Side-chain edits to a minibinder against ribosomal protein eL18

The target is large ribosomal subunit protein eL18 from Methanosarcina mazei. Its site is a mostly helical surface, with some strand and loop residues, that mixes hydrophobic and charged side chains. The binder has 82 residues and meets it with two helices and a loop.

Target sequence: MGKKSLVKLTRKTNPRIVSLILTLKDRANVDSAPIWKDIAKRLEAPSRNYAAVNISKINRHTAENDVLLVPGKVLGAGLLDHPVTVAAVTFSESAVEKITEAGGKCLSVEEIMEANPKGSGIRIFR

Starting binder sequence: SEEEELRYYIRPVVILFMKEYPKIQKELAEAKAEYAAGGKKKAYLEYLIREAETRLRVLEYLLRMAFQAMAEYLERKARNGQ

Modelled complex:
Amino acid sequence: MGKKSLVKLTRKTNPRIVSLILTLKDRANVDSAPIWKDIAKRLEAPSRNYAAVNISKINRHTAENDVLLVPGKVLGAGLLDHPVTVAAVTFSESAVEKITEAGGKCLSVEEIMEANPKGSGIRIFR
Amino acid sequence: SEEEELRYYIRPVVILFMKEYPKIQKELAEAKAEYAAGGKKKAYLEYLIREAETRLRVLEYLLRMAFQAMAEYLERKARNGQ
């Protein structure tokens, strides 16, 4: 996406998401990590297409201490019975409580980029 | 042109910063006040505070990079015009 497309993006996209997209693209380039560019492209799509992942799905598809990224929202339905590190654009309040009670961590996408610039070992959920 | 591309990049970044930075500062202050008051939601408020602090740093970085790019362009232009 060229710099002229930035004006178009800011008109159609929530400013919080715009800053995230810009950061992802910068990090993908600086750290030679194409995963962040892939996430940025997903977030340029209409917000109705963002991932929406419940705790129950996380519980079924992860093992203890897995690290995952949801390009969207983590919702609080279901139970979680093991620790996981979950990065997402947003979390419901109940999702944060359940992940924390299970011994896991909630990170923003910006935070996991800082902690893991290459994106190694991160599983992308829908 | 390089100048035109920089204007298309810098103006939206400045607008983004001016709109979001004070809004995030207010959200952060409110979350900190609620956290200090105690009660339930401790884990959620800790996440919100950390997330807001990270977003402020990100906006500062984006703004610095935008102005640095313009400053470097202007410096090159001034040398070539001498």

Structures and outcomes alike are computed, not measured, with each effect inferred from a predicted interface. Every step edits the parent, meaning the best design so far.

Step 1 combines E20W, Y44T and R50F, and ranks far worse. In the parent, binder Glu20 touches target Pro15, Tyr44 lies against target Glu93 and Val96, and Arg50 both hydrogen-bonds to the target's Cys106 backbone and pairs with its Glu111. Phenylalanine can make neither polar bond, but the variant cannot be placed reliably, so the cause is unresolved. The edits are dropped.

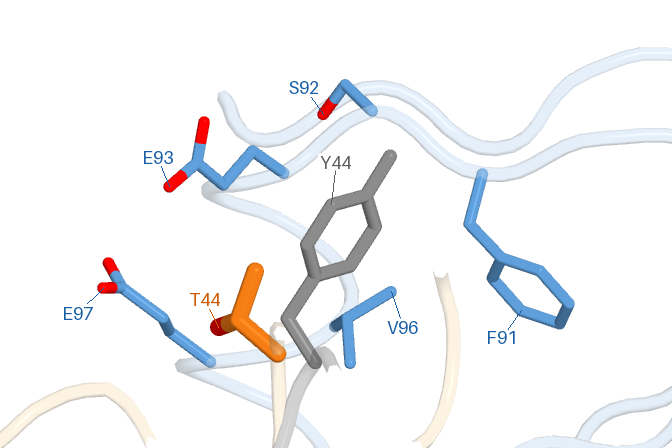
Y44T near target Glu93 and Val96, with the old side chain gray, the new one orange and target residues blue. Here and below, any dashes link polar atoms that lie close in one sampled model; the discussion ignores those that don't recur across predictions.

Step 2, Y44M with M65R, is expected to give a stronger binder and becomes the parent. On the second helix, flexible Met44 keeps the tyrosine's contacts with target Glu93 and Val96. Arg65 forms a salt bridge with target Asp26, where methionine had no steady partner, and the first helix gains packing too. The new charge pair is a plausible contributor, though neither edit is tested alone.

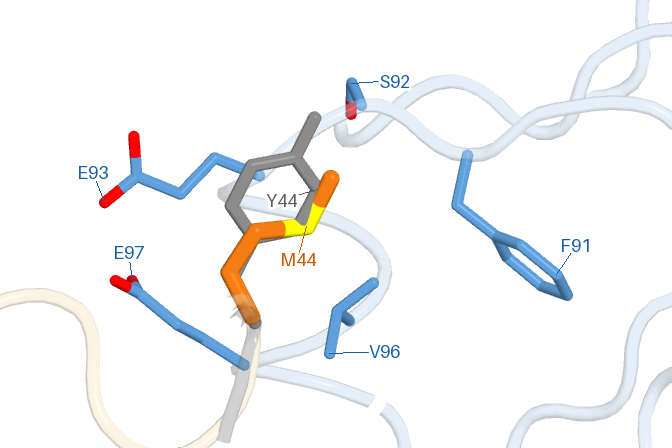
Y44M beside target Phe91, Glu93 and Val96.

With K41R and R55E, step 3 ranks far worse and is discarded. Binder Arg41 pairs with target Glu93, and Glu55 turns a like-charge encounter with target Arg16 into a salt bridge. Both look favorable locally, but the binder shifts, and its Tyr8 and Pro12 lose target Leu6. That rearrangement may outweigh the better charge matching.

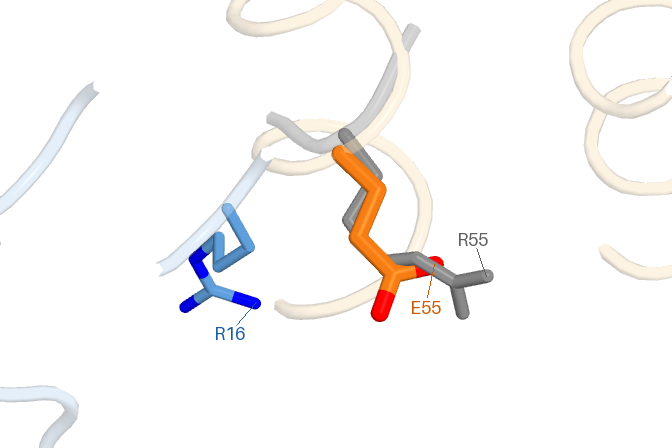
R55E by target Arg16, with the old binder laid onto the new pose.

A43L and R65Q leave the ranking about level in step 4, so the parent stays. Binder Leu43 reaches target Glu97 as well as Thr100, while Gln65 holds target Asp26 by a hydrogen bond in place of the salt bridge. A neutral polar partner may therefore serve there.

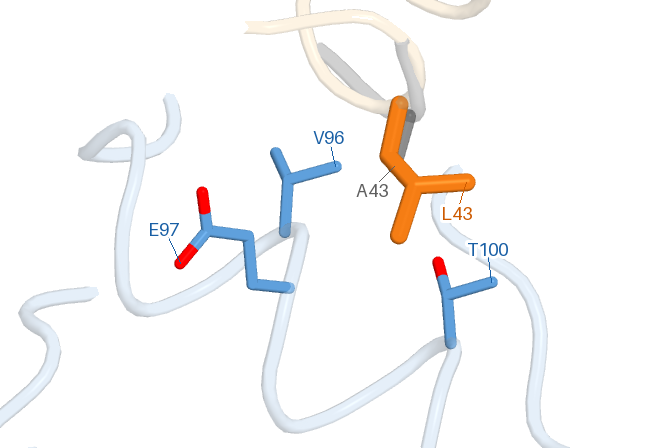
A43L near target Val96, Glu97 and Thr100.

Step 5 puts Y8R and P12K in the first helix and ranks better, making a new parent. Arg8 gives up the tyrosine's packing against target Lys3, Leu6 and Val7, and Lys12 keeps only target Thr10. Elsewhere, binder Tyr9 trades target Leu6 for Leu22, and binder Tyr61 hydrogen-bonds to target Arg27. The contacts offer no clear explanation, although removing a proline may steady the helix.

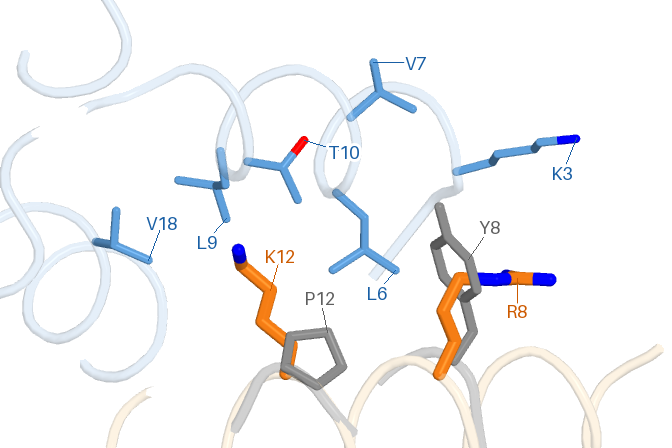
Y8R and P12K near target Lys3, Leu6, Val7 and Thr10.

Step 6, E51L with T54N, ranks about the same and is not kept. Leu51 loses the salt bridge to target Arg16 and only grazes it, while Asn54 retains target Glu111 but not Glu110. That salt bridge appears dispensable.

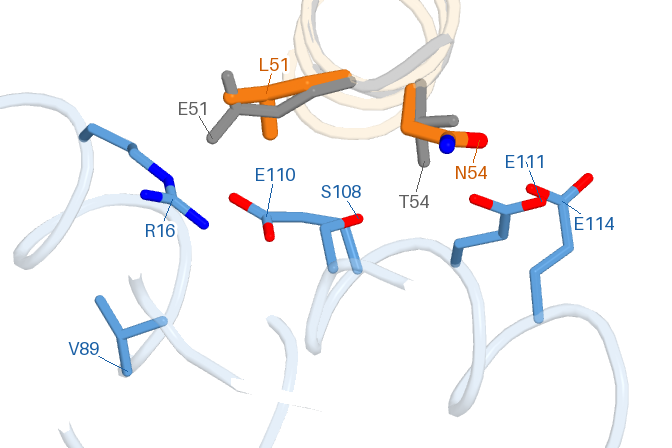
T54N and E51L near target Arg16, Glu110 and Glu111.

After K41R and T54A in step 7, predicted binding is little changed and the parent stands. In the binder's loop, Arg41 gains a salt bridge to target Glu93, while the small Ala54 scarcely reaches the target glutamates, Glu110 and Glu111, that threonine rests against. The effects may be minor or may cancel.

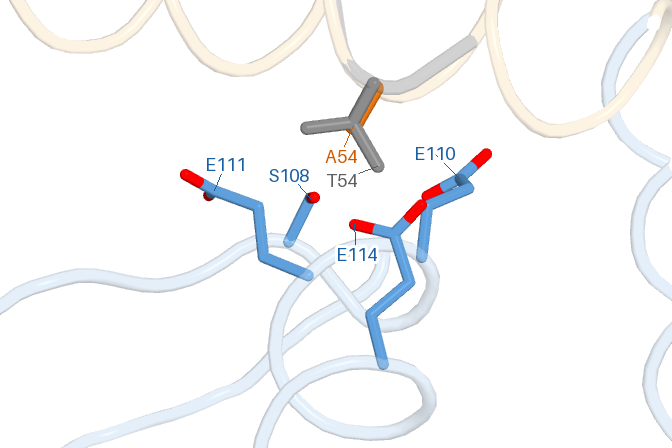
T54A near target Ser108, Glu110, Glu111 and Glu114.

Step 8 brings K12F, I15E and E51L, and ranks slightly better, so all three carry forward. Where lysine touches only target Thr10, Phe12 also meets target Leu6, Val18 and Leu22, a hydrophobic patch suited to an aromatic ring. Binder position 15 has no steady contact before or after, and Leu51 exchanges the salt bridge with target Arg16 for packing. The ring is a likely contributor, but its effect is not isolated.

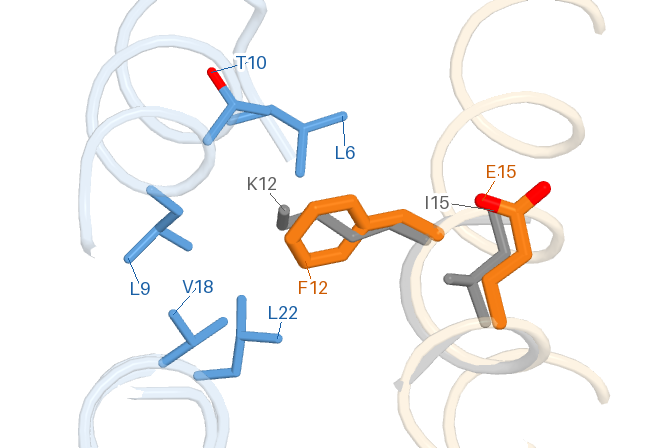
K12F and I15E with target Leu6, Thr10, Val18 and Leu22.

K41R and R65K, in step 9, rank level with the parent, which is retained. Binder Arg41 again pairs with target Glu93, and Lys65 preserves both the packing and the salt bridge at target Asp26. Either positive side chain seems to suit that aspartate.

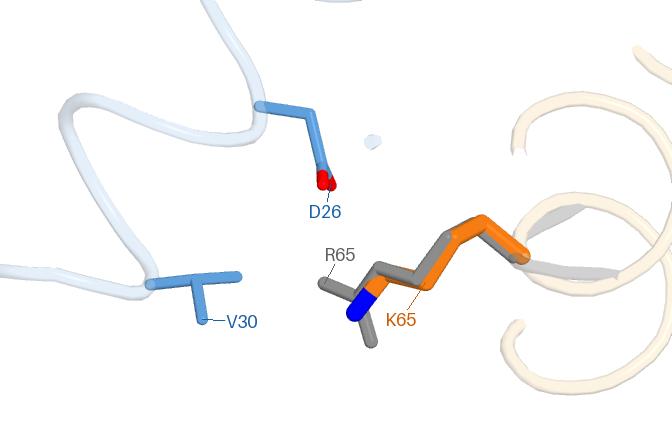
R65K beside target Asp26 and Val30.

Step 10 tries E20Y and M44L, with no appreciable change in rank, and neither is adopted. Binder Tyr20 touches target Pro15 as glutamate does. Branched Leu44 keeps target Glu93 but loses Val96, suggesting some latitude in how this position packs.

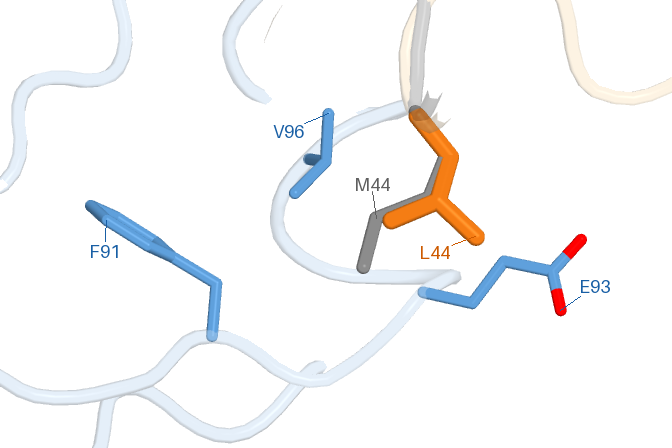
M44L near target Phe91, Glu93 and Val96.

The step 11 variant, R8E with L16M, is expected to bind about as well as the parent and is set aside. Glu8 removes a positive charge near target Lys3 and still touches target Leu6, as Arg8 now does in the parent. Met16 keeps target Ser19 and swaps target Pro15 for Val18, apparently an even exchange of nonpolar contacts.

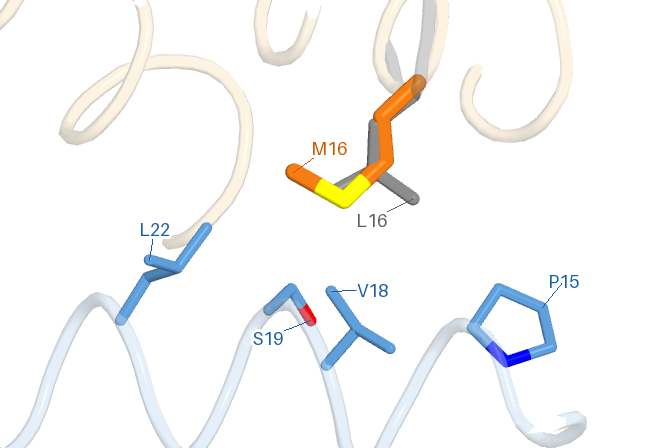
L16M near target Pro15, Val18 and Ser19.

Y47M and R65V make step 12 rank slightly worse, and the parent remains. Binder Met47 keeps target Phe91 and Cys106 but touches Val96 in place of Leu107. Val65 still meets target Asp26 without being able to pair with its charge. Losing either the broad ring or the salt bridge could account for the small cost.

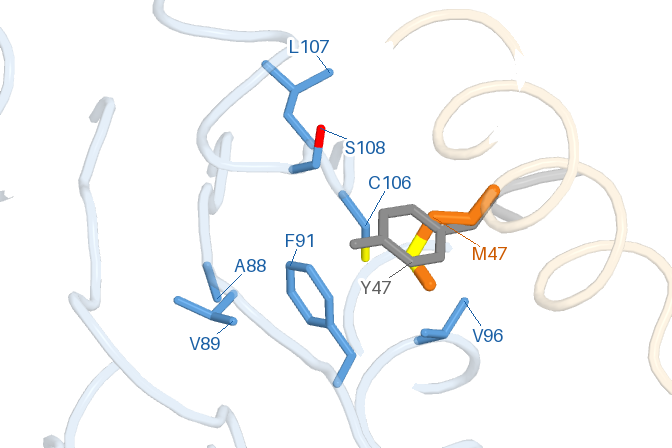
Y47M among target Phe91, Val96, Cys106 and Leu107.

Step 13, A43E with R65L, is expected to yield a weaker binder and is rejected. Glu43 keeps alanine's contact with target Thr100, while Leu65 sets a nonpolar group against target Asp26 and forfeits the salt bridge. Binder Tyr9 and Phe12 also lose target Leu22. As in step 12, a hydrophobic residue at position 65 accompanies a decline, though the other edit may share the blame.

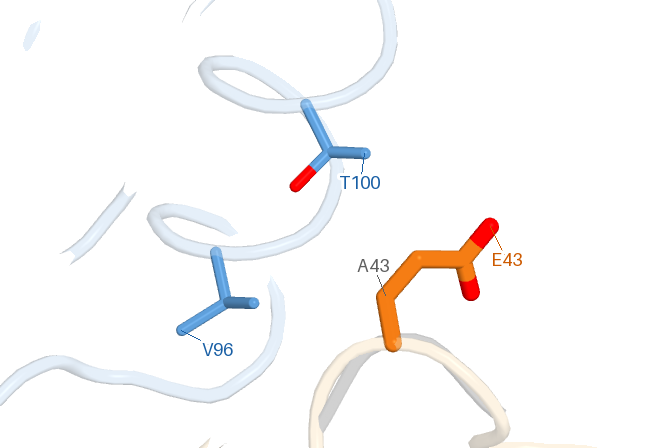
A43E near target Val96 and Thr100.

In step 14, A43W and L62T rank slightly worse and are not carried on. Bulky Trp43 spreads over target Glu97, Thr100 and Glu101. Thr62 keeps target Leu22 and hydrogen-bonds to target Thr23, but lacks leucine's reach to target Ser19. The added contacts bring no net gain, perhaps because position 62 is better filled by a larger nonpolar group.

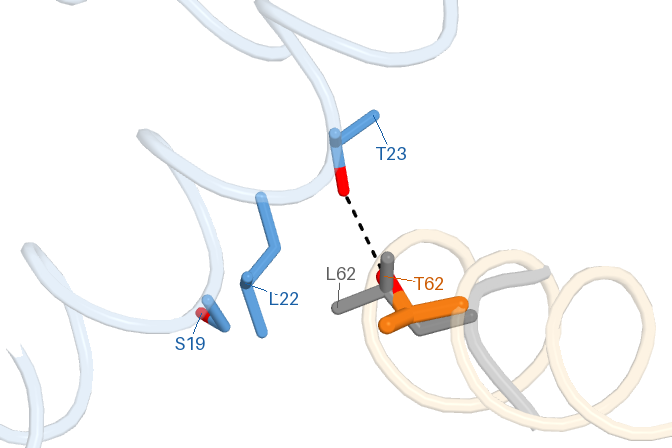
L62T beside target Ser19, Leu22 and Thr23.

Step 15 joins L16M and R65K, and the ranking hardly moves, leaving the parent in place. Binder Met16 again shifts from target Pro15 to Val18, and Lys65 maintains the salt bridge to target Asp26. This agrees with the tolerance seen in steps 9 and 11.

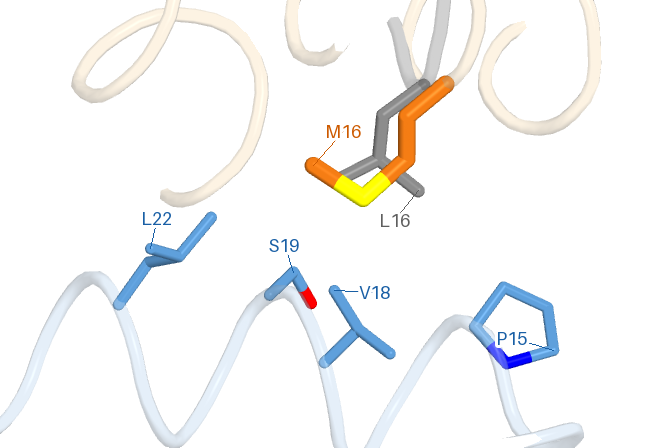
L16M with target Pro15, Val18, Ser19 and Leu22.

V14A and K41R give much the same rank in step 16 and are left out. Binder position 14 has no lasting target contact with either side chain. Arg41 forms its salt bridge with target Glu93, again without benefit, possibly because lysine already offers a positive charge there.

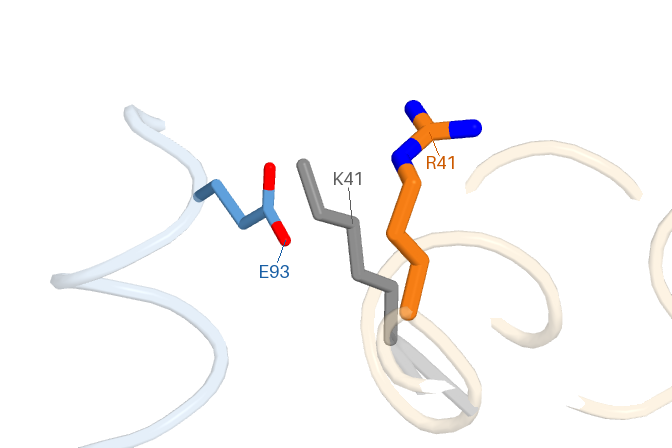
K41R beside target Glu93.

Step 17, K41R with R50S, also ranks alongside the parent without replacing it. Binder Arg41 pairs with target Glu93 as before. Ser50 gives up the hydrogen bond to the target's Cys106 backbone and the salt bridge to its Glu111, but hydrogen-bonds to that glutamate. Since K41R repeatedly appears neutral, a small polar residue seems adequate at position 50.

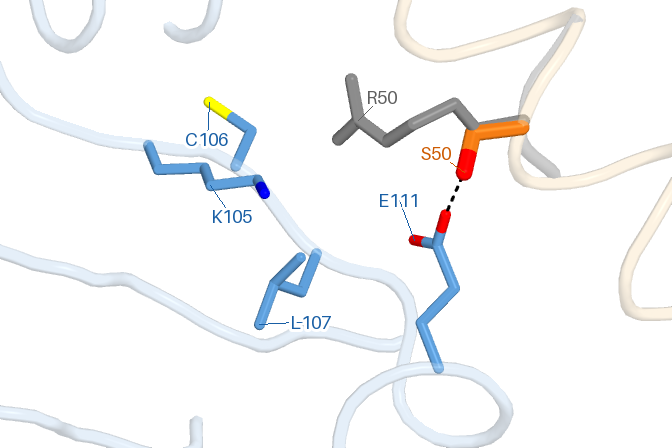
R50S near target Cys106 and Glu111.

With R8D, Y9Q and K41N, step 18 is expected to bind much like the parent, which is kept. Binder Asp8 forms a salt bridge with target Lys3. Gln9 leaves target Leu22 for Leu6 and hydrogen-bonds to the target's Met1 backbone, while Asn41 hydrogen-bonds to target Glu93. These polar bonds give no net advantage, perhaps because water competes for them.

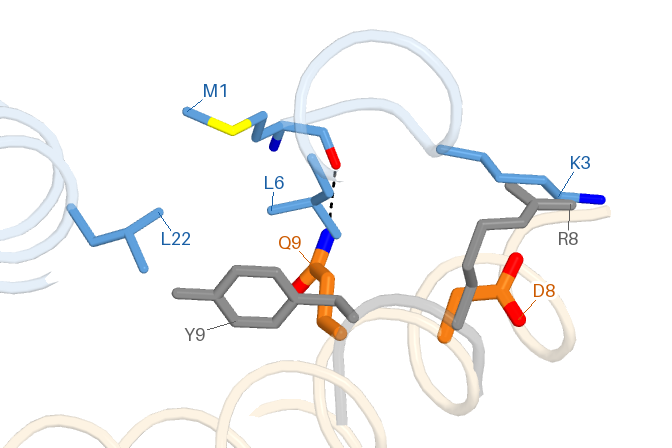
Y9Q and R8D near target Met1, Lys3, Leu6 and Leu22.

The best design overall comes from step 8. It differs from the start by Y8R, P12F, I15E, Y44M, E51L and M65R, ranks far better, and has a confidently predicted interface.

Final binder sequence: SEEEELRRYIRFVVELFMKEYPKIQKELAEAKAEYAAGGKKKAMLEYLIRLAETRLRVLEYLLRRAFQAMAEYLERKARNGQ

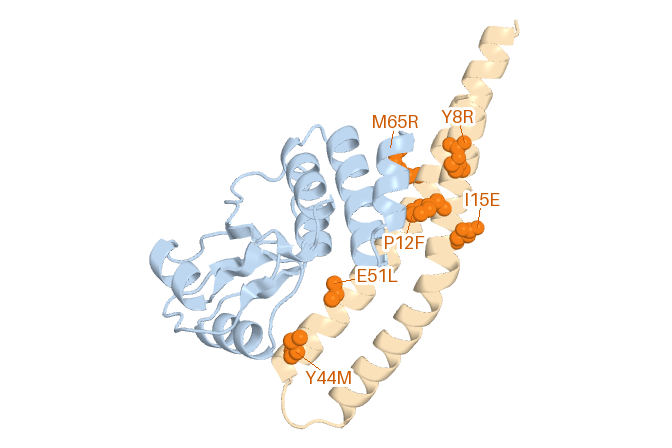
The final complex, with the target pale blue, the binder pale orange and side chains that differ from the start as orange spheres.

The predictions favor hydrophobic packing from both binder helices. Phe12 covers target Leu6, Val18 and Leu22, Leu62 meets target Ser19, Leu22 and Thr23, and Tyr47 lies against target Phe91, Cys106 and Leu107. Leucine or methionine serves at binder positions 16 and 44. Target Asp26 appears to want a positive or hydrogen-bonding partner at binder position 65, whether arginine, lysine or glutamine. Binder Arg57, Val58 and Tyr61 also line the interface but are never varied, while positions 8, 9, 41, 50 and 54 accept the replacements in the level-ranking variants.

Because the edits come in groups, the cautions are inferences. The predictions lean against a nonpolar residue at binder position 65, and more tentatively against proline at 12, losing the ring at 47 or shrinking Leu62. They strongly disfavor the combination of E20W, Y44T and R50F, as well as the variant that reverses the charge of binder Arg55. An added salt bridge is no assurance of stronger predicted binding, especially when the binder moves and loses packing elsewhere.